User: The target is pyridoxamine 5-phosphate oxidase from Actinomycetes, and the binder is a nanobody. How does the starting design sit on it?

Target sequence: MALTLQERQEFLAQPHIGALAVAVGSDRAPLNVPIWYQYSPGGELWVTTGAESRKVRALEGAGRFSLMVQTVEPRVRYVTAEGAVLRIEPATEAMLHEMAARYLPADKVEPYLKFAESLGPQVAVFMRPEQWLSADMGAA

Starting nanobody: EVQLVESGGGLVQAGESLRLSCAASGSLSDILKMGWYRQPPGKQREGVAAIGATGYIEYAESVKGRFAISKANAKNTVYLQMNSLRPEDTAVYYCKVKRGADDYWGQGTQVTVSS

In silico complex, binder last:
């Protein structure tokens, strides 16, 4: 059964691992990779990634992506949000910290951020969800 | 809505330089990618150079080392510096801007390189 808009937004607001999908050409399947994201209900969704990554090249080219999140417990459930890329900006230290703190235990945030410095410049990519798919398939 | 105004085309001799400009309405910070395409006489439009929101630059192989793309965010303008021009660079040059999922094109400016 489909979720309501409020239920989709609330589910997406939780720190699930996202599956990012973005078109890369007419003869290739979309780029489809795991990613961390941030979202507040009614607001913009954003991801952080390397400024020189394949993800960013694809996002610049397509100008649109989808992000799916799911659980298998306590319920089998997914939400997909899709929309146009609004902007791509340099990621601030505060944004990188916020993202890491969303997914990692507090004692692992600073070690992760030091490791991430070796990955080169990071950007934030913003989207406002325009289209949704969802299902709740029941208790696991 | 994005409106694009290209300038800088003209007639030059082989080996000379030209600089194309494309002024965009609105802020460049909203733009995901800007670039230049060209349509040689009797041929299909082809990509020349592009610059992304991150500053990442792509060039067609035929222009690498001769052409340079840049942007001036304060002026909402992208440039194409074309050095060491050859007769085969003769084409109508078009500015293209991607904002979100939408593409916007300029009207084009003629570049003619005589031998």
């Amino acid at each position: 059964m489909a979720l309501t808009l409020q239920e989709r937004q609330e589910f997406l607001a939780q720190p699930h691992i996202g599956a990012l999908a973005v078109a890369v050409g007419s003869d290739r399947a979309p780029l489809n990779v795991p990613i961390w994201y941030q979202y507040s209900p009614g607001g913009e969704l954003w991801v952080t990634t390397g400024a020189e990554s394949r993800k960013v090249r694809a996002l610049e080219g397509a100008g649109r992506f989808s992000l799916m999140v799911q659980t298998v417990e306590p319920r089998v459930r997914y939400v997909t949000a899709e929309g146009a890329v609004l902007r791509i900006e340099p990621a601030t230290e505060a944004m990188l910290h916020e993202m890491a703190a969303r997914y990692l235990p507090a004692d692992k945030v600073e070690p992760y951020l030091k490791f991430a410095e070796s990955l080169g410049p990071q950007v934030a990519v913003f989207m406002r969800p325009e289209q949704w798919l969802s299902a709740d398939m029941g208790a696991a | 809505e994005v409106q694009l105004v290209e300038s800088g085309g003209g007639l030059v001799q082989a080996g000379e330089s030209l600089r194309l400009s494309c002024a965009a309405s609105g802020s460049l910070s909203d733009i995901l990618k800007m670039g230049w395409y060209r349509q040689p006489p009797g041929k299909q439009r082809e990509g020349v150079a592009a610059i992304g929101a991150t500053g990442y630059i792509e060039y067609a192989e035929s222009v690498k080392g001769r052409f340079a793309i840049s942007k001036a965010n304060a002026k909402n303008t992208v440039y194409l510096q074309m050095n060491s021009l050859r007769p085969e660079d003769t084409a109508v040059y078009y500015c293209k801007v991607k904002r979100g999922a939408d593409d916007y094109w300029g009207q084009g400016t003629q570049v003619t390189v005589s031998s």

Reply: All structures and outcomes here are computed, and none is measured. Numbering runs sequentially along each chain, without an antibody scheme.

The nanobody sits against a target helix and the strands beside it. In CDR1, Leu32 rests on the target's Val85 and Ile88. In CDR2, the Ala53 backbone hydrogen-bonds to target Glu60, while Thr54 hydrogen-bonds to target Arg57 and Tyr56 lies against it. In CDR3, Lys98 covers the target's Gly61 and Ala62.

User: The first round is M34D+A53V+I57K. What happens?

Reply: Of these binder residues, only Ala53 has a steady contact, its backbone bond to Glu60. The combination is expected to enhance affinity and becomes the best design so far. Val53 keeps that bond and also packs against the target's Glu60 and Ile88, while Asp34 and Lys57 make no lasting contact. The branched side chain may fill space that alanine leaves empty, though its share of the gain is not isolated.

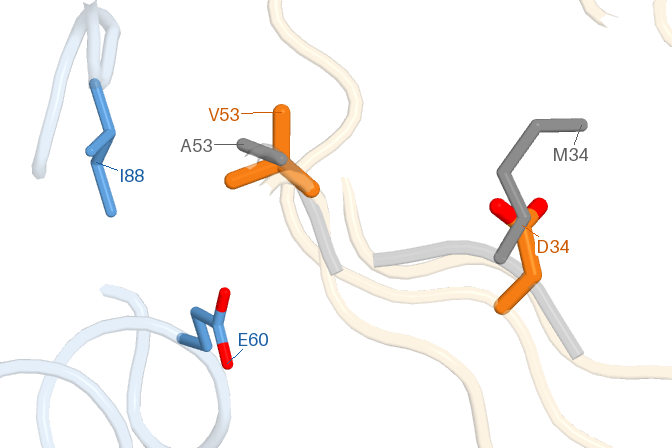
A53V and M34D with target Glu60 and Ile88; in close-ups, old side chains are gray, new ones orange and target residues blue. Only one of the repeated predictions is pictured each time, with dashes for its possible hydrogen bonds; the text counts only contacts that most of the models share.

User: What about T54R+Y56M?

Reply: Thr54 now hydrogen-bonds to target Glu60 through both backbone and side chain, and Tyr56 leans on Arg57. The pair is predicted to be very damaging, leaving no reliable pose, and is dropped. Arginine may be too long for threonine's place and repelled by Arg57, while methionine lacks tyrosine's flat face.

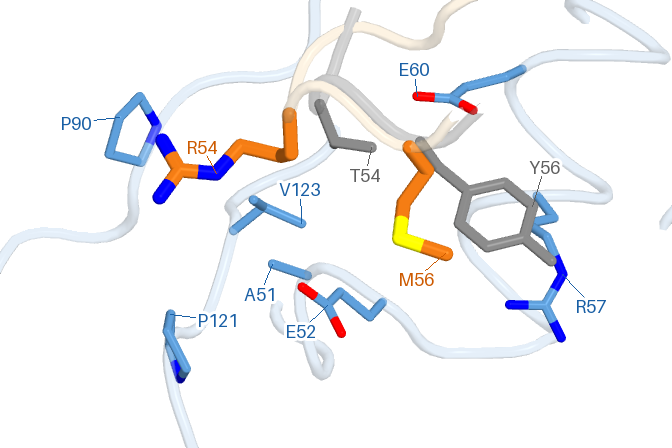
T54R and Y56M near target Arg57 and Glu60.

User: And V53R+T54W?

Reply: Both original residues bond to target Glu60, and Val53 also touches Ile88. The predicted effect is strongly negative. With no trustworthy pose to inspect, crowding is only an inference: two bulky side chains replace compact ones close to the helix.

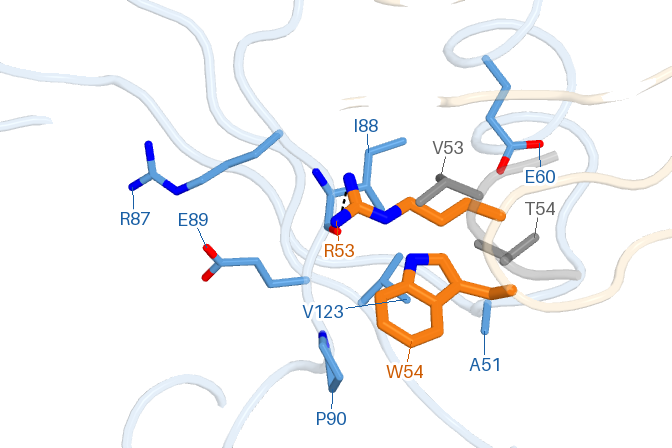
V53R and T54W around target Glu60 and Ile88.

User: How does T54W+Y56D+K98S fare?

Reply: It alters the binder's contacts with Glu60, Arg57 and the Gly61–Ala62 stretch, respectively. This is expected to reduce affinity sharply, and the binder's placement becomes uncertain. Aspartate could in principle pair with Arg57, but that may not make up for losing a ring, threonine's hydroxyl and lysine's reach.

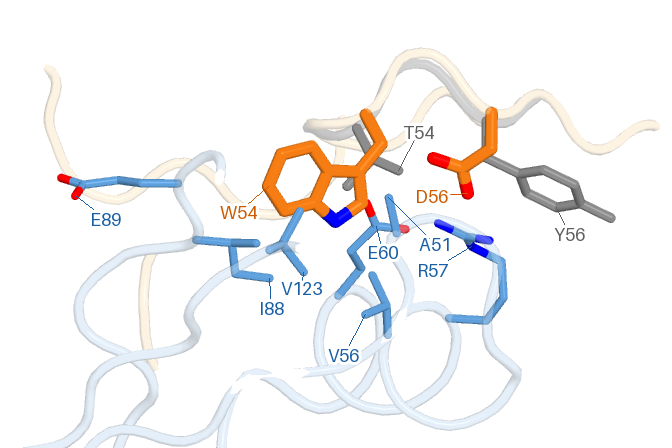
T54W and Y56D, laid onto the earlier design's pose, near target Arg57 and Glu60.

User: Suppose Thr54 stays, with Y56K+K98F?

Reply: Tyr56 lies on target Arg57, and Lys98 on Gly61 and Ala62. These substitutions are predicted to be highly harmful, with no convincing complex. Lys56 would bring a positive charge toward Arg57, and phenylalanine cannot offer lysine's amino group to the end of the helix. Either could be responsible.

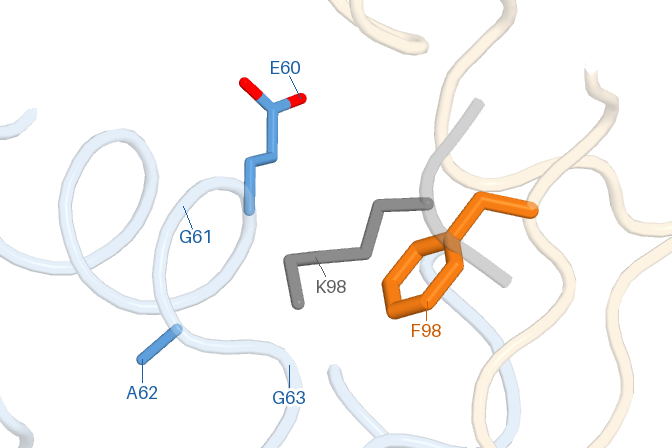
K98F beside target Glu60, Gly61, Ala62 and Gly63.

User: What does K33E+Y56L+G100D do?

Reply: Besides Tyr56 on Arg57, it changes two light contacts: Lys33 grazes target Glu60 and Gly61, and Gly100 grazes Gly63 and Val85. The predicted effect is again severely negative, and no dependable pose emerges. Glu33 may repel Glu60, Asp100 may lack room, and leucine removes the ring at 56.

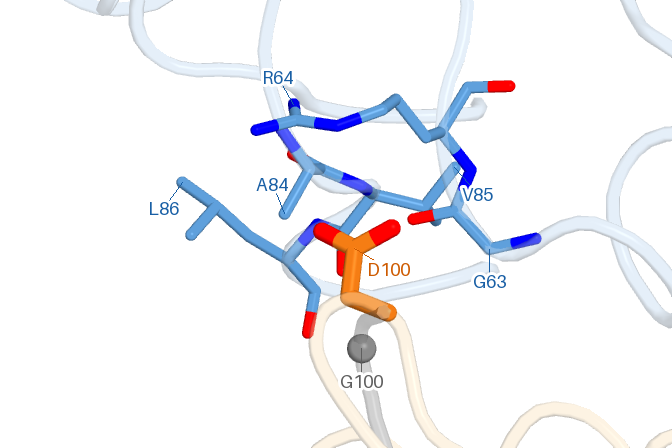
G100D, laid onto the earlier design's pose, near target Gly63, Arg64 and Val85.

User: How about Y56F+A101D?

Reply: Tyr56 rests on Arg57, while Ala101 only brushes the target's Ala62, Gly63, Arg64 and Ala84. The pair is predicted to be tolerated, with no real gain, so the round 1 design stays. Phe56 still packs on Arg57, suggesting that the hydroxyl is dispensable. Asp101 packs against Gly63 and Arg64 and forms a salt bridge with the latter, whose benefit may be offset by the cost of shedding water.

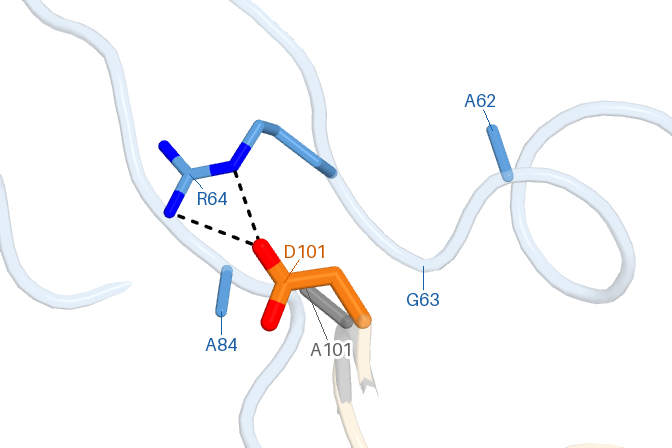
A101D with target Ala62, Gly63, Arg64 and Ala84.

User: What comes of L28I+D30N+D102T?

Reply: Asp30 touches target Leu86, while Leu28 and Asp102 have no steady partner. The set is predicted to be harmless but no better, and is not kept. Asn30 stays on Leu86 and hydrogen-bonds to the backbone of Val85, Leu86 and Arg87; the other two remain out of contact. The new bonds may merely replace bonds to water.

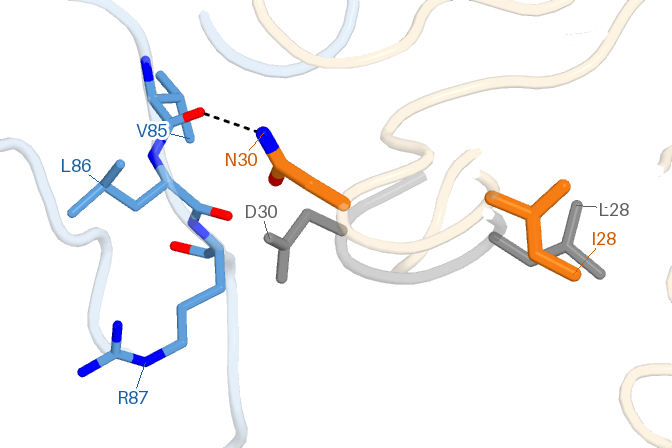
D30N and L28I with target Val85, Leu86 and Arg87.

User: And I31L+Y56H+D102T?

Reply: Only Tyr56 has a lasting contact, with target Arg57. This trio is predicted to be advantageous and is carried forward. His56 keeps a flat ring against Arg57, and the binder's unchanged Lys33 now packs on Glu60. Leu31 and Thr102 make no steady contact. A small shift in how the loops sit is plausible, but no single substitution can take the credit.

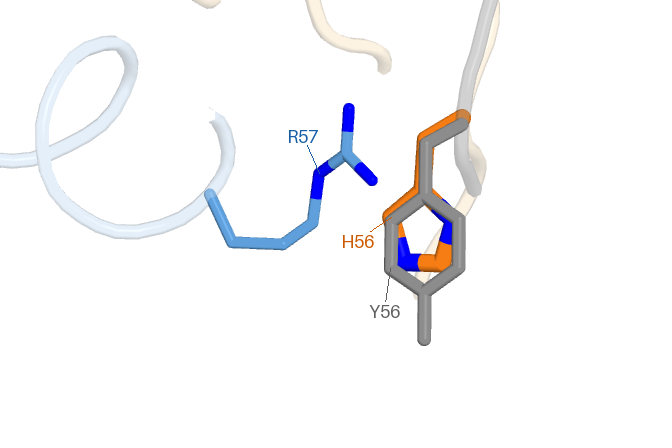
Y56H beside target Arg57.

User: What is the prediction for D30Q+L32Y+A101L?

Reply: In the best design so far, Leu32 nestles among the target's Glu60, Gly63, Val85 and Ile88. Asp30 skims Leu86, and Ala101 rests on Arg64. The changes are expected to reduce affinity greatly, and the pose is no longer reliable. All three side chains grow, and tyrosine in particular may overfill the hollow that leucine occupies.

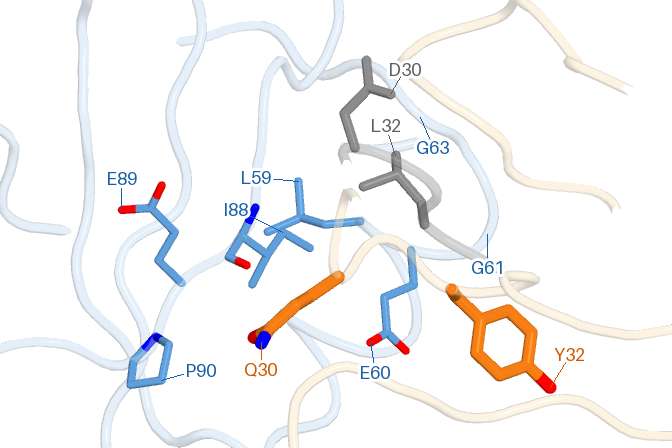
L32Y and D30Q near target Leu59, Glu60, Gly63 and Ile88.

User: What about L32R+H56G+K98A?

Reply: Leu32 fills that hollow, His56 lies on Arg57, and Lys98 both touches Gly61 and hydrogen-bonds to its backbone. The set is predicted to be deeply damaging, with no credible placement. It would put charge by the nonpolar Val85 and Ile88 while stripping two contacting side chains, so the causes cannot be separated.

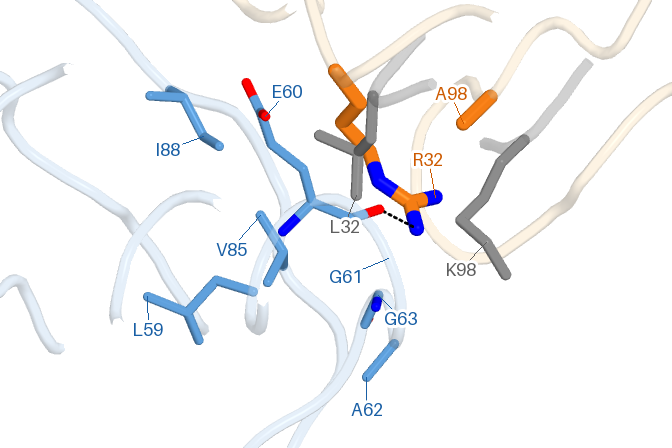
L32R and K98A near target Glu60, Gly61, Val85 and Ile88.

User: And L32V+T54A+G100T?

Reply: Leu32 sits as before, Thr54 hydrogen-bonds to target Arg57 and Glu60, and Gly100 lightly meets Ala62, Gly63, Ala84 and Val85. The predicted effect is strongly negative, with no settled pose. Valine may fall short of the hollow, alanine loses the hydroxyl, and threonine may crowd position 100. Smaller replacements at 32 and 54 accompany losses just as larger ones do, hinting that fit matters.

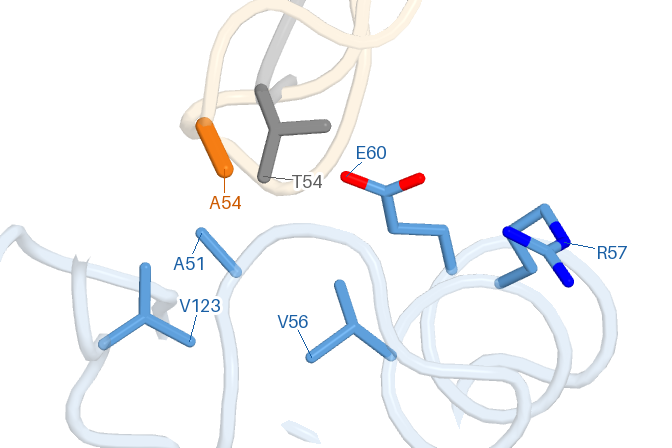
T54A near target Val56, Arg57 and Glu60.

User: What happens with D34E+K57I?

Reply: Neither Asp34 nor Lys57 of the binder holds a steady contact. The pair is predicted to be helpful and joins the best design so far, restoring the original Ile57. The new residues also lack contacts, but elsewhere Asp30 now packs on target Arg87 and Leu32 loses touch with Glu60. These contacts do not clearly explain the gain.

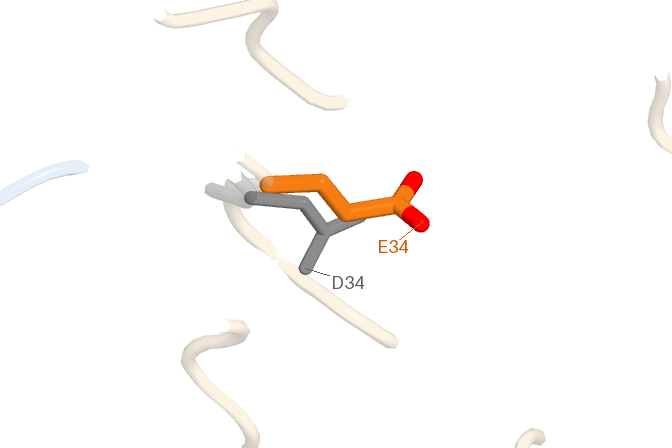
D34E, with no target residue close enough to draw.

User: How does D30N+A101R do?

Reply: Asp30 lies against target Arg87, and Ala101 against Arg64. This is expected to reduce affinity, so the round 13 design stays. Asn30 packs on Leu86 and Arg87. Arg101 forms a salt bridge with target Glu130 but also comes close to the like-charged Arg64. That repulsion is the likelier cause, since Asn30 appears in round 8 without a net penalty.

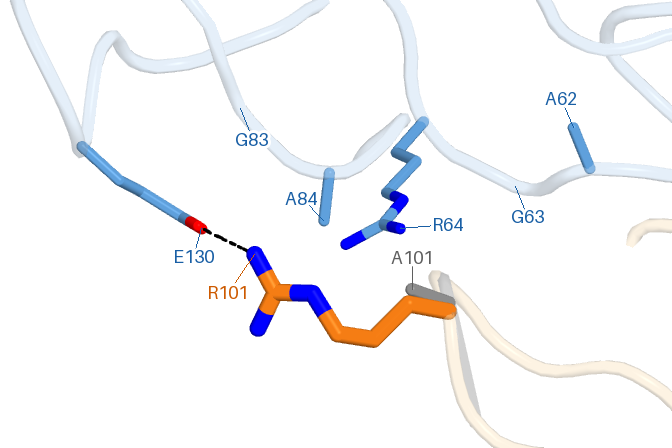
A101R with target Arg64 and Glu130.

User: And S29A+R99K?

Reply: Neither Ser29 nor Arg99 steadily touches the target. The predicted effect is positive, and both substitutions are kept. The replacements make no lasting contact either, but Leu32 regains Glu60, and Lys98 trades packing on Gly61 for a hydrogen bond to the Ala62 backbone. They may act indirectly, by adjusting the loops.

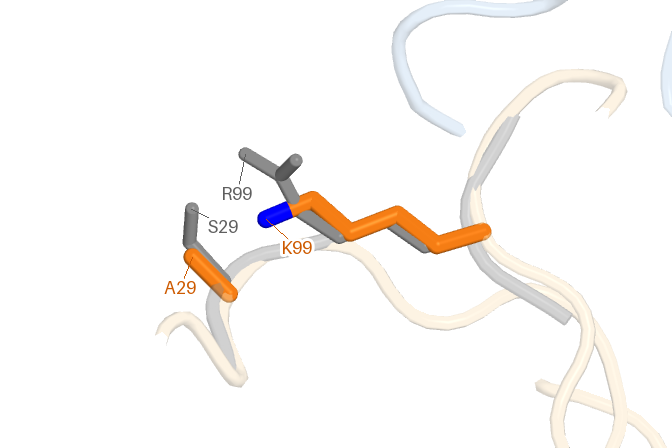
S29A and R99K, with no target residue near enough to draw.

User: Which design is best overall?

Reply: The round 15 design, which carries S29A+I31L+M34E+A53V+Y56H+R99K+D102T. It is expected to enhance affinity greatly over the start, and its interface is predicted with confidence.

Final nanobody: EVQLVESGGGLVQAGESLRLSCAASGSLADLLKEGWYRQPPGKQREGVAAIGVTGHIEYAESVKGRFAISKANAKNTVYLQMNSLRPEDTAVYYCKVKKGATDYWGQGTQVTVSS

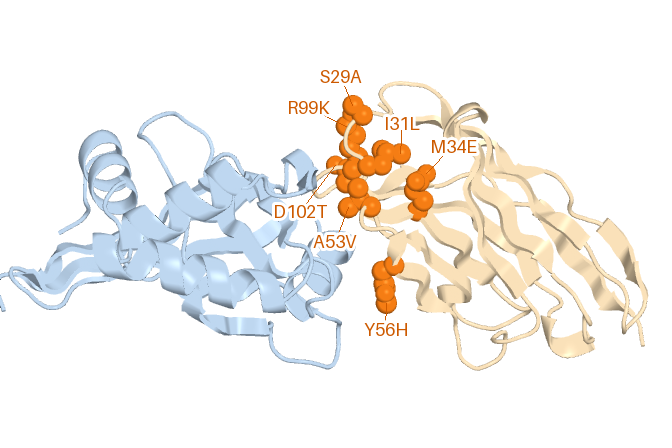
The final complex, with the target pale blue, the binder pale orange and side chains that differ from the start as orange spheres.

User: What does this target want from a binder?

Reply: The predictions favor a close fit around the target's Arg57–Ala62 stretch and the neighboring Val85 and Ile88. On the binder, that means a medium-sized nonpolar Leu32 against Glu60, Val85 and Ile88, a compact Val53 on Glu60 and Ile88, and a small hydroxyl-bearing Thr54 bonding to Arg57 and Glu60. Position 56 suits a flat ring against Arg57, with histidine in the best design. Lys98 supplies a long hydrogen-bond donor for the backbone of Gly61 and Ala62.

Around these, Lys33 meets Glu60, Asp30 rests on Arg87, and Ala101 packs on Arg64 while bonding backbone to backbone with Gly63. Conservative changes outside the contacts can accompany predicted gains, whereas extra polar bonds need not bring any.

The predictions disfavor resizing Leu32 or Thr54, losing the ring at 56, replacing Lys98, adding a side chain at Gly100, and placing positive charge near target Arg57 or Arg64. These warnings all come from combined substitutions, so each is an inference.